# Design review: a minibinder for an RCK N-terminal domain-containing protein

The target is an RCK N-terminal domain-containing protein from Bacillaceae.

Target sequence: MTLPQTEDAILVCIPNEEVLLRVQSHLSDSHSCCLVSSDPQVIRALKSRGHQRVVEFGLKDEYLILQGRFMKVIVFESEIAETCTLLKVIRNSTCAPIIVAATVHGYPMRLYCTYGAKYVVYSKSSNISCLLS

Starting binder sequence: SKDRIIERAKEIVEKLYDRLPDDFSILEQLKEDYLMTIIFRENGFITVIFDFDTGDIEISANGRTYRFKSDDYDIDRLVEFLLRLAERL

Structure prediction before any mutation:
């Protein structure tokens, strides 16, 4: 007898309010997202919008405490040093492939890959639906 | 050199991204020997492989494959070619 598999979720890291404002309308379209942030204002905003799976962590934490399995991780880019710090924490927290989502081409992709990113995606549009599927 | 080939690939993608319509995205995977760049929107994609050992470029779009030897293109002409392929997506 094959037991039903639990749903694999997408882990989405939203580093700050600027990123949240850019992407928040697309987050409401996802039923399988676990939303994480190191920014308490982002956490409060996500919870006030009714998101059920919201996890706060600190940038000095070694890893996240996460429930369930993830098929992929989306890390929205902020400043380079902060993004690398976030990648380190997430790399320690899950084996899922990590995608860095950026808007400006030219940041060092090799640096993000060194910190655990498998891909970098560049998009000028706020529509991230393809990343969430 | 390999470093020069890598810098040319980066320049092509930077110029392309600057000129692509805003509803396009670019996904990139960097490996030791190549860069894979996928240019995509909702209904289609173009795959570009930059070979770091030879400097050759392979472009796949709409079931067709286009191959450019390292000495057969200039950056701006290749960017224009990719933009025309993207217009068809």
């Amino acid at each position: 007898m094959t037991l039903p598999q639990t749903e694999d979720a997408i882990l989405v890291c939203i580093p700050n309010e600027e990123v949240l404002l850019r992407v928040q309308s697309h987050l409401s379209d996802s039923h399988s997202c676990c939303l994480v942030s190191s920014d308490p204002q982002v956490i409060r905003a996500l919870k006030s919008r009714g998101h059920q799976r919201v996890v706060e962590f600190g940038l000095k934490d070694e890893y996240l405490i996460l429930q369930g399995r993830f098929m992929k991780v989306i890390v929205f880019e902020s400043e380079i040093a902060e993004t690398c710090t976030l990648l380190k924490v997430i790399r320690n927290s899950t084996c899922a492939p990590i995608i860095v989502a950026a808007t400006v081409h030219g940041y060092p992709m090799r640096l993000y890959c060194t910190y655990g990113a498998k891909y970098v995606v560049y998009s000028k549009s706020s529509n991230i639906s393809c990343l969430l599927s | 050199s390999k470093d020069r080939i890598i810098e040319r690939a980066k320049e092509i993608v930077e110029k392309l991204y600057d000129r692509l319509p805003d509803d396009f995205s670019i996904l990139e995977q960097l490996k030791e020997d190549y860069l894979m760049t996928i240019i995509f929107r909702e209904n289609g994609f173009i795959t570009v492989i930059f070979d770091f050992d030879t400097g050759d470029i392979e472009i796949s779009a709409n079931g067709r494959t286009y191959r450019f030897k390292s000495d057969d293109y200039d950056i701006d002409r290749l960017v224009e070619f990719l933009l025309r392929l993207a217009e068809r997506l």

Every structure and binding outcome described here is predicted by computation, not measured.

## The first strand and its surroundings

Design 1 introduces p.Ile26Ala in the binder's first strand, where Ile26 hydrogen-bonds to target Tyr122, backbone to backbone. It underperforms in silico, so the starting design remains the incumbent, the best so far and the basis for the next mutation. Alanine keeps the backbone bond, but in the binder's first helix Glu14 loses target His105 and Tyr17 loses target Thr103. The branched isoleucine may help hold strand and helix in position.

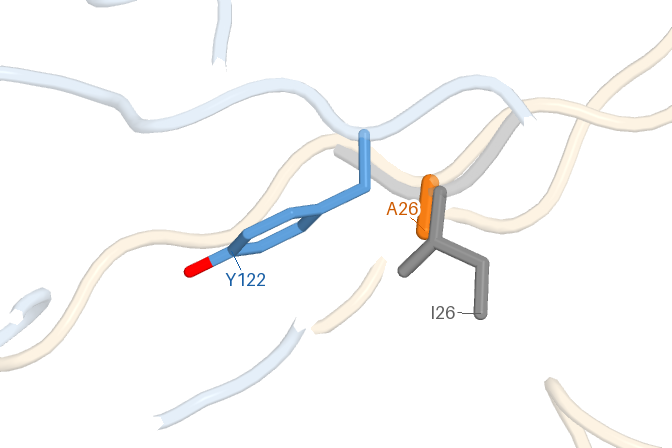
The p.Ile26Ala site, with the old side chain in gray, the new one in orange and target Tyr122 in blue. In every panel, a dashed line is a polar contact in that particular model; the text goes by what most predictions agree on, which may be fewer bonds.

Design 2 combines p.Asp23Glu + p.Ser60Thr, in a loop and the fourth strand, where neither original residue touches the target consistently. Predicted affinity is higher, and this becomes the incumbent. The new residues make no lasting contact either, and binder Leu35 eases away from target Met109. The contacts do not explain the gain, and neither mutation can be credited alone.

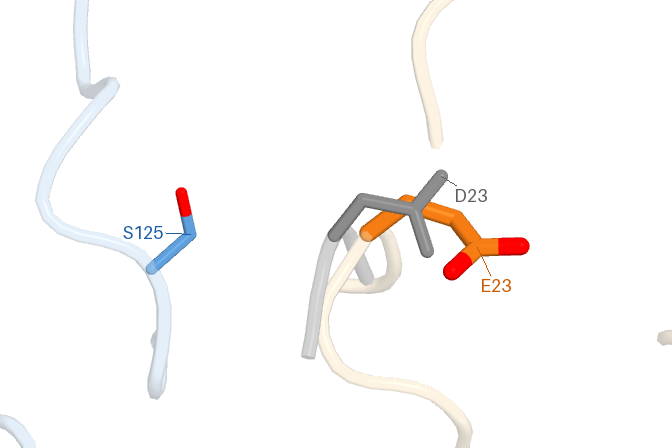
The p.Asp23Glu mutation, shown with target Ser125.

Design 3 carries p.Glu14Ala + p.Leu27Phe. Glu14 in the helix only grazes target His105, while Leu27 in the strand rests against target Tyr119 and Val121. The modelled interface deteriorates sharply. Both replacements keep the same partners, leaving the loss unexplained by contacts. A rigid ring may fit poorly at position 27, but the helix mutation could also be responsible.

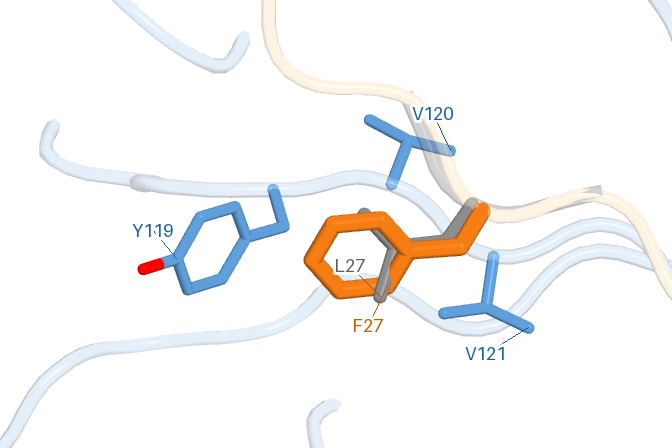
The p.Leu27Phe mutation beside target Tyr119, Val120 and Val121.

## The strand and helix around target Met109 and Tyr122

Design 4 makes p.Glu28Asp + p.Leu35Phe. In the first strand, Glu28 hydrogen-bonds to target His105, lies against Met109 and Tyr122, and pairs with the Val120 backbone; Leu35, in the second strand, scarcely reaches Met109. The result is a large predicted loss. Asp28 gives up His105 and Tyr122, while Phe35 now contacts Met109 and salt bridges appear elsewhere. Aspartate may be too short to span this surface, although its effect is not isolated.

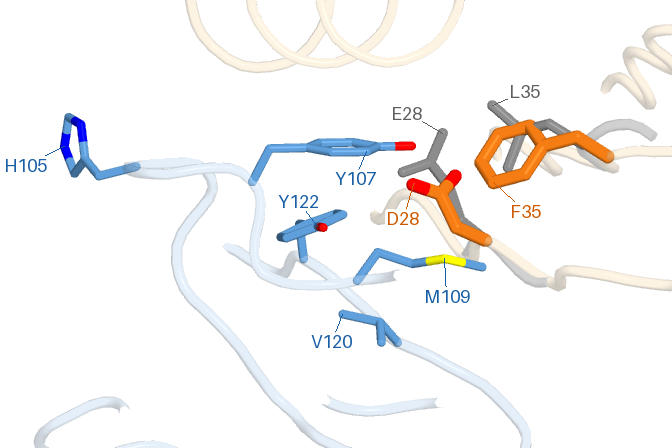
The p.Glu28Asp + p.Leu35Phe pair with target His105, Tyr107, Met109, Val120 and Tyr122.

Design 5 pairs p.Tyr17Leu + p.Glu28Asp. Glu28 has the contacts just described, while Tyr17 hydrogen-bonds to the target backbone at Thr103, Ser123 and Lys124 and leans on His105 and Tyr122. The design is predicted to bind more weakly. Leu17 touches target Val104 and Tyr122 but keeps only its main-chain hydrogen bond to Lys124, and Asp28 bonds to target Tyr107 instead of His105. These new contacts apparently fail to replace those of the longer side chains.

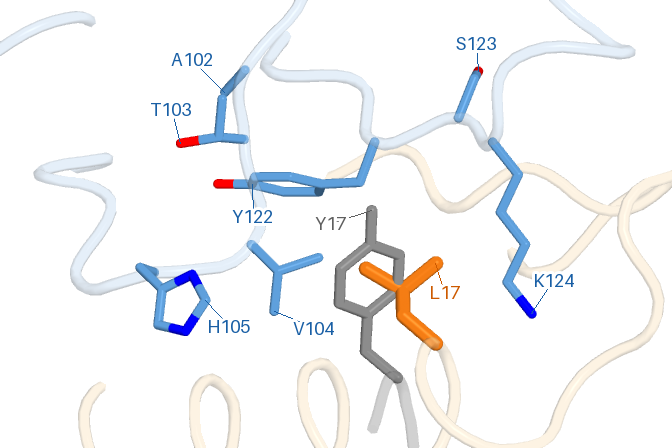
The p.Tyr17Leu mutation among target Thr103, Val104, His105 and Tyr122 to Lys124.

Design 6 changes the same residues, both in contact with target His105 and Tyr122, through p.Tyr17His + p.Glu28Met. It underperforms severely in silico. The binder cannot be placed reliably on the target, so new contacts cannot be read. Altering the hydrogen-bonding groups of helix and strand together may remove too much support.

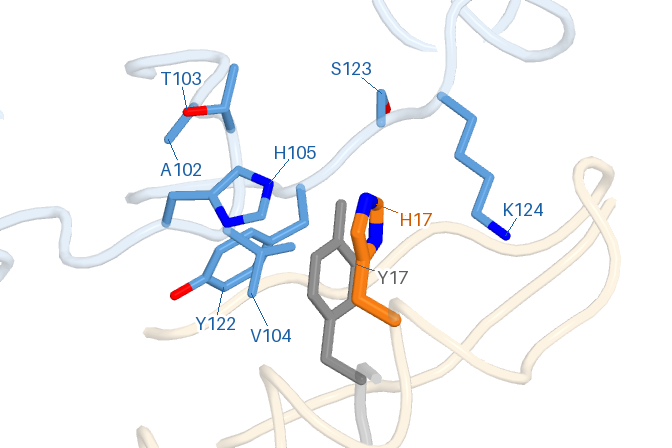
The p.Tyr17His mutation with target Ala102 to His105 and Tyr122 to Lys124.

Design 7 applies p.Glu28Ala alone, replacing the side chain that reaches target His105, Met109 and Tyr122. Predicted affinity is much lower. Ala28 retains Met109 and the backbone bond to target Val120 but loses His105 and Tyr122, and binder Tyr17 parts from target Thr103. Backbone pairing seems insufficient here without a side chain that extends across the surface.

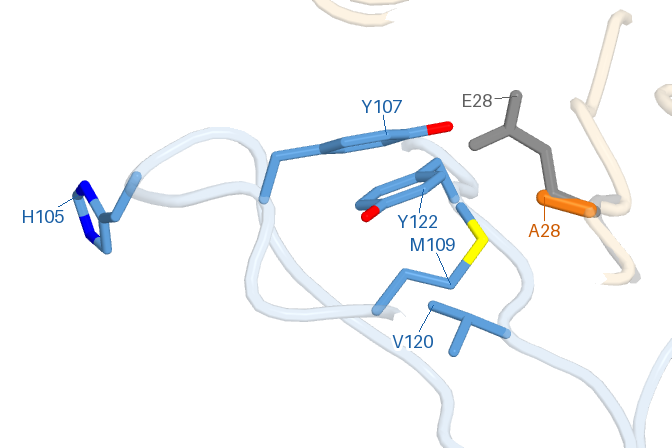
The p.Glu28Ala mutation with target His105, Tyr107, Met109, Val120 and Tyr122.

Design 8 introduces p.Glu14Lys + p.Glu28Trp, replacing the glutamate that brushes target His105 and the one that hydrogen-bonds to it. A large predicted loss follows, with no trustworthy bound arrangement. Tryptophan may be too bulky, or the more positive net charge may suit a site bearing Arg110 and Lys124 poorly; the pair cannot separate these explanations.

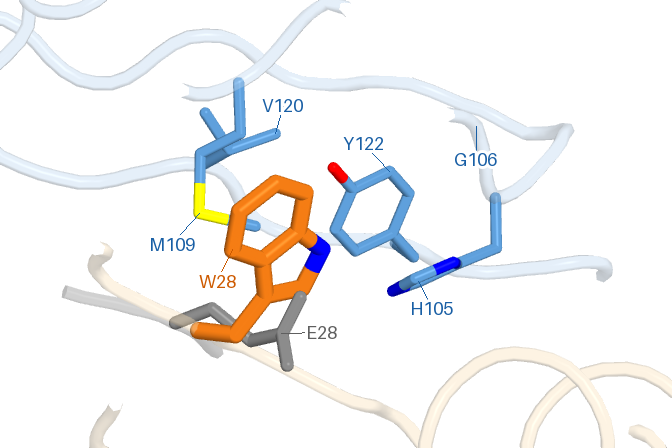
The p.Glu28Trp variant laid onto the earlier design's pose, with target His105, Met109, Val120 and Tyr122.

Design 9 makes p.Lys10Asp in the first helix, where the lysine has no persistent target contact. The modelled interface improves, making this the incumbent. Asp10 itself only skims target Met109, but its neighbours shift: binder Asp3 forms a salt bridge with target Arg110, Val13 moves from target His105 to Tyr122, and Glu28 hydrogen-bonds to Tyr122. Binder Tyr17 releases target Thr103. Reversing the charge plausibly lets the helix settle nearer the positive Arg110.

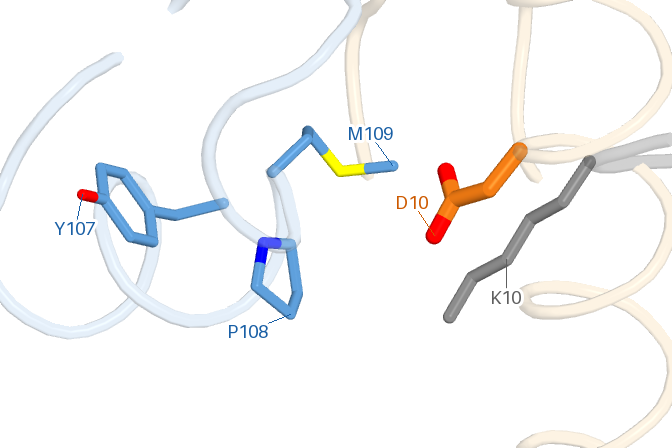
The p.Lys10Asp mutation near target Tyr107, Pro108 and Met109.

Design 10 carries p.Glu14Asn + p.Glu28Lys. Glu14 now touches target Val104, and Glu28 lies against Met109 and Tyr122, hydrogen-bonding to the latter. The design is predicted to bind far more weakly. Asn14 contacts target His105, Lys28 keeps the packing but not the Tyr122 bond, and binder Leu30 loses target Cys113. Added positive charge near target Arg110 is a possible cause, though either mutation may contribute.

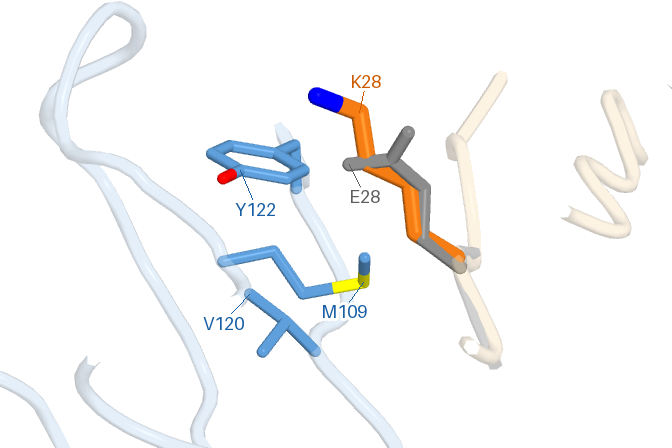
The p.Glu28Lys mutation with target Met109, Val120 and Tyr122.

## The flanks at target Lys124 and Arg110

Design 11 places p.Leu20Arg in the loop after the first helix, where the Leu20 backbone hydrogen-bonds to target Lys124. The modelled interface deteriorates greatly, and no dependable docking emerges. Arginine might be repelled by Lys124, or the loop might need leucine to hold its shape.

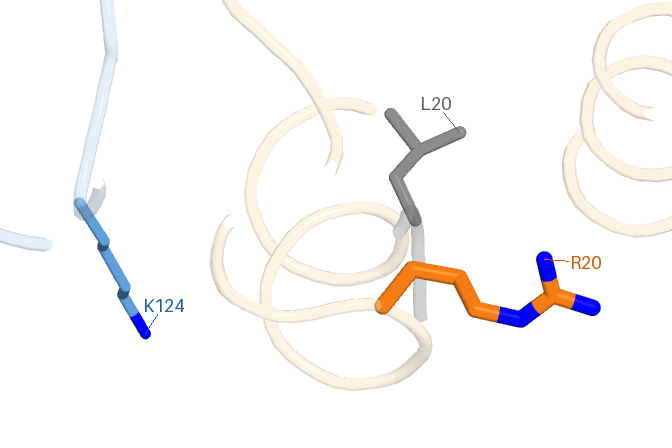
The p.Leu20Arg mutation and target Lys124.

Design 12 makes p.Glu28Tyr, replacing the glutamate that contacts target Met109 and hydrogen-bonds to Tyr122. It outperforms the incumbent in silico and takes its place. Tyr28 loses that hydrogen bond but spreads across target Met109, Arg110, Cys113 and Tyr122, still pairing with the Val120 backbone. Binder Asp10, Val13 and Glu14 close around Met109, while some hydrogen bonding to target Lys124 is lost. The ring probably covers this partly nonpolar patch better than smaller or more flexible side chains. Size alone may not suffice, given the result with tryptophan, although that design carried another mutation.

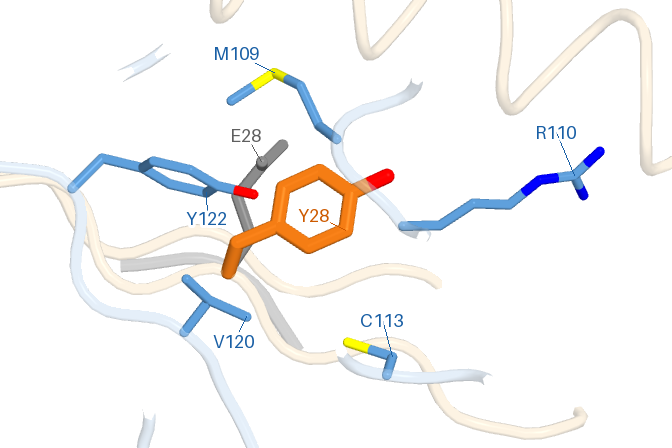
The p.Glu28Tyr mutation among target Met109, Arg110, Cys113, Val120 and Tyr122.

Design 13 introduces p.Ile6Asp in the first helix, where Ile6 rests on target Arg110. Predicted affinity is far lower. Asp6 does form a salt bridge with Arg110, but further along the helix Glu14 loses target Met109 and Tyr17 loses target Val104. An exposed ion pair apparently cannot repay the loss of isoleucine's nonpolar bulk, which may also steady the helix.

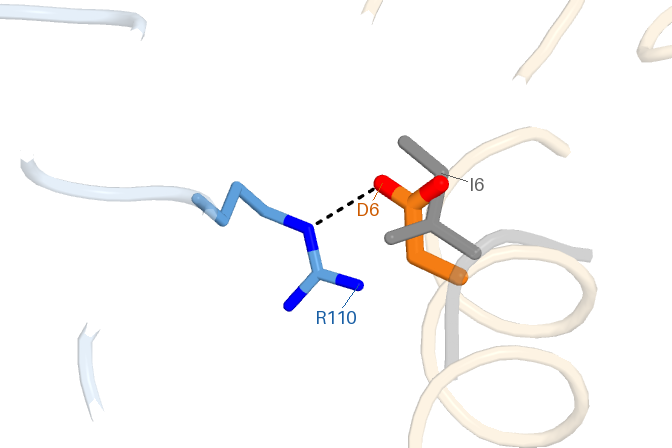
The p.Ile6Asp mutation beside target Arg110.

## The strand edge from target Tyr119 to Tyr122

Design 14 applies p.Leu27Met to the strand residue now lying against target Tyr119. It underperforms by a wide margin in silico, and the binder's placement is too uncertain to assign contacts. Together with the earlier phenylalanine design, this suggests that leucine's shape matters beyond its hydrophobicity.

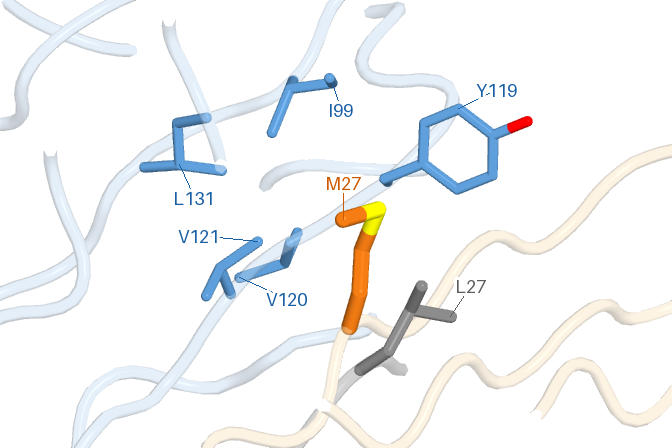
The p.Leu27Met mutation with target Ile99, Tyr119, Val120, Val121 and Leu131.

Design 15 combines p.Asp10Leu + p.Ile26Val. Asp10 touches target Met109, and Ile26 pairs with the Tyr122 backbone. The outcome is a predicted loss. Val26 preserves the pairing, but Leu10 makes only glancing contact, binder Asp3 and Ile6 leave target Arg110, and Val13 leaves Met109. This fits a role for Asp10 in positioning the helix, though trimming position 26 may also cost something, as alanine does.

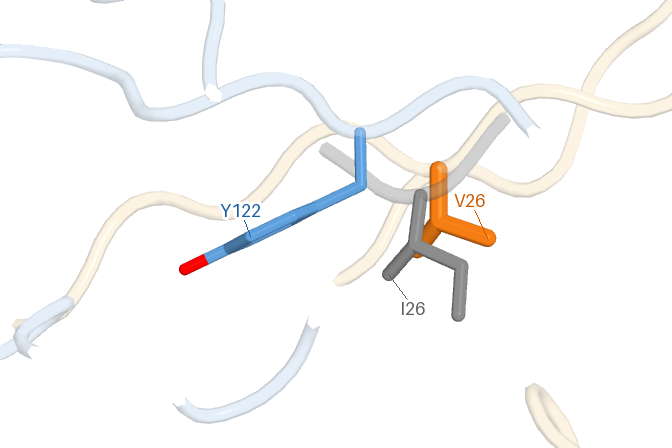
The p.Ile26Val mutation opposite target Tyr122.

Design 16 puts p.Gln29Pro in the first strand, where Gln29 contacts target Tyr119. It is predicted to bind much more weakly, and the complex has no well-defined arrangement. Proline lacks a backbone amide hydrogen and restricts the chain's geometry, so it probably distorts the strand beside Tyr28.

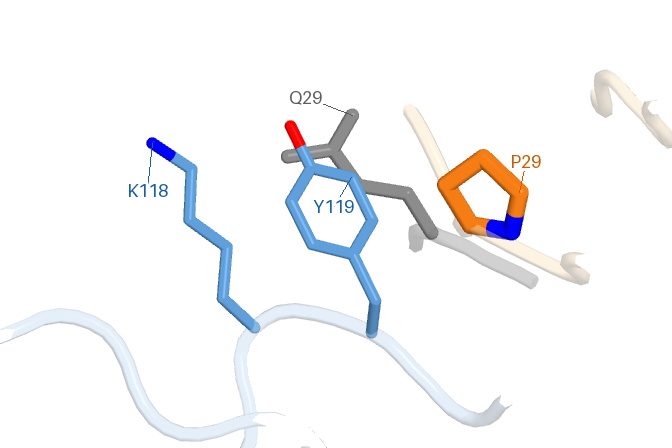
The p.Gln29Pro mutation with target Lys118 and Tyr119.

## The helix end and loop near target Ser123 to Ser125

Design 17 makes p.Tyr17Leu alone. In the incumbent, Tyr17 hydrogen-bonds to the target backbone at Val104 and Ser123 and also lies against Tyr122 and Lys124. The modelled interface deteriorates. Leu17 touches target His105 and Tyr122 and keeps the main-chain bond to Lys124, while binder Asp22 trades its bond to target Ser125 for a salt bridge with Lys124. The likely cost is that leucine's side chain cannot hydrogen-bond.

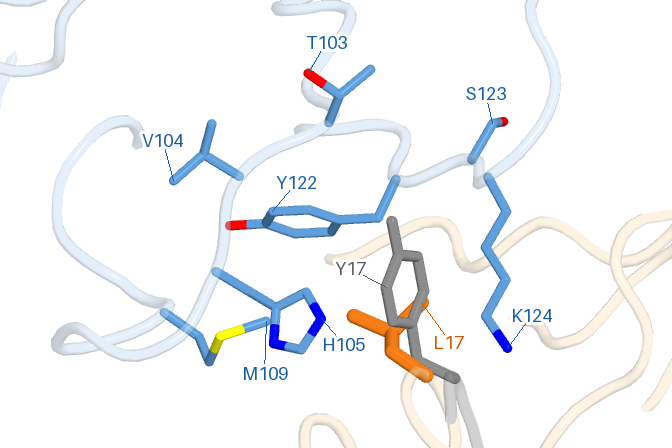
The p.Tyr17Leu mutation with target Val104, His105, Met109 and Tyr122 to Lys124.

Design 18 carries p.Tyr17Lys + p.Asp22Glu, changing that same tyrosine and the loop aspartate, which touches target Lys124 and bonds through its backbone to Ser125. Predicted affinity is about unchanged, and the incumbent stays. Lys17 contacts target His105, Met109 and Tyr122 and hydrogen-bonds to the Tyr107 backbone, while binder Asp18 gains His105. Glu22 makes only faint contact, and binder residues 10, 13 and 14 release Met109. Gains and losses seem to balance, perhaps because lysine, unlike leucine, can still donate a side-chain hydrogen bond.

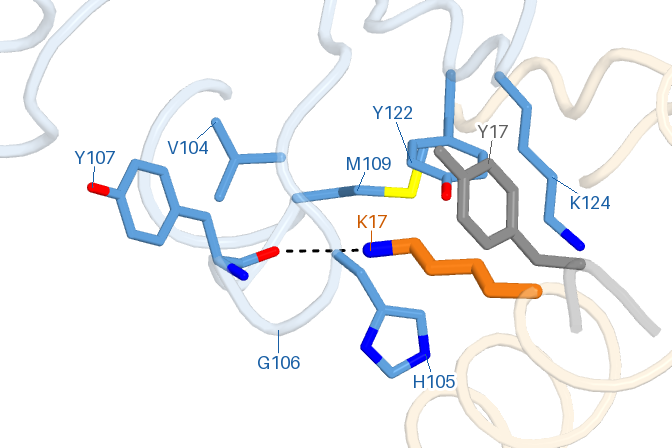
The p.Tyr17Lys mutation with target Val104 to Tyr107, Met109, Tyr122 and Lys124.

Design 19 isolates p.Asp22Glu at the loop position next to target Lys124 and Ser125. It performs on a par with the incumbent in silico and is not adopted. Glu22 keeps the same contacts, suggesting that the extra length is tolerated and that the lysine in the previous design is itself roughly neutral.

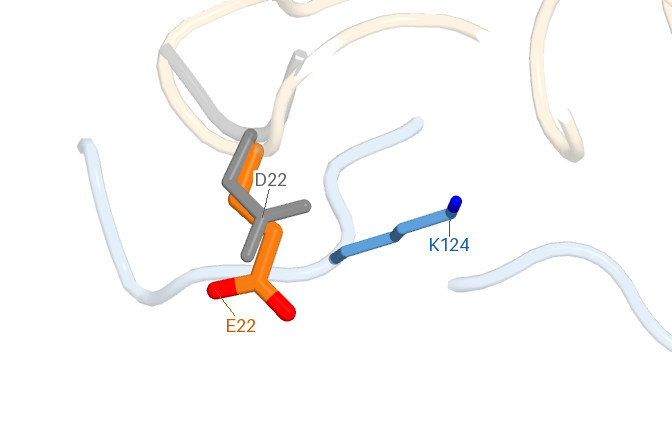
The p.Asp22Glu mutation beside target Lys124.

## The interface as a whole

The best design is design 12, which carries p.Lys10Asp + p.Asp23Glu + p.Glu28Tyr + p.Ser60Thr. It is predicted to bind far more tightly than the starting design, and its interface is modelled with confidence.

Final binder sequence: SKDRIIERADEIVEKLYDRLPDEFSILYQLKEDYLMTIIFRENGFITVIFDFDTGDIEITANGRTYRFKSDDYDIDRLVEFLLRLAERL

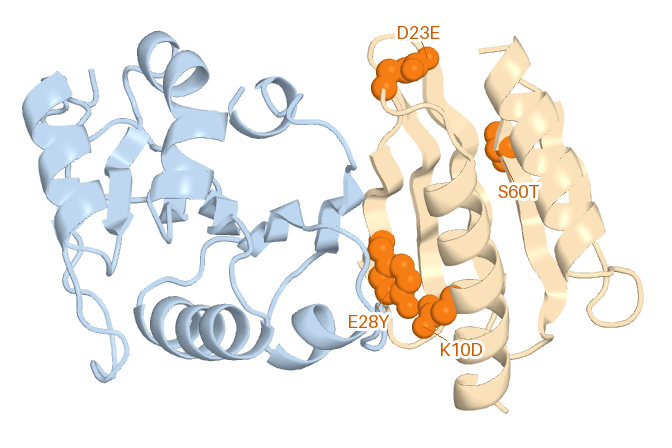
The final complex, with the target in pale blue, the binder in pale orange and side chains that differ from the start as orange spheres.

The predictions favor a binder strand that pairs with the target backbone, position 26 with Tyr122 and position 28 with Val120. Along it, they prefer isoleucine at 26, leucine at 27 against target Tyr119, and tyrosine at 28 covering target Met109, Arg110, Cys113 and Tyr122.

Beside the strand, they favor a helix that holds target Arg110 with acidic Asp3 and nonpolar Ile6, and surrounds target Met109 with Asp10, Val13 and Glu14. Binder position 17 appears to need a long side chain able to hydrogen-bond to the target backbone: tyrosine serves, and lysine may too. Position 22 accepts either acidic residue, while Glu23 and Thr60 are favored as a pair for no evident structural reason.

The predictions argue against short side chains at binder position 28, alanine at 26, methionine at 27, proline at 29, leucine at 17, arginine at 20, and trading Ile6 for aspartate, even though that adds a salt bridge.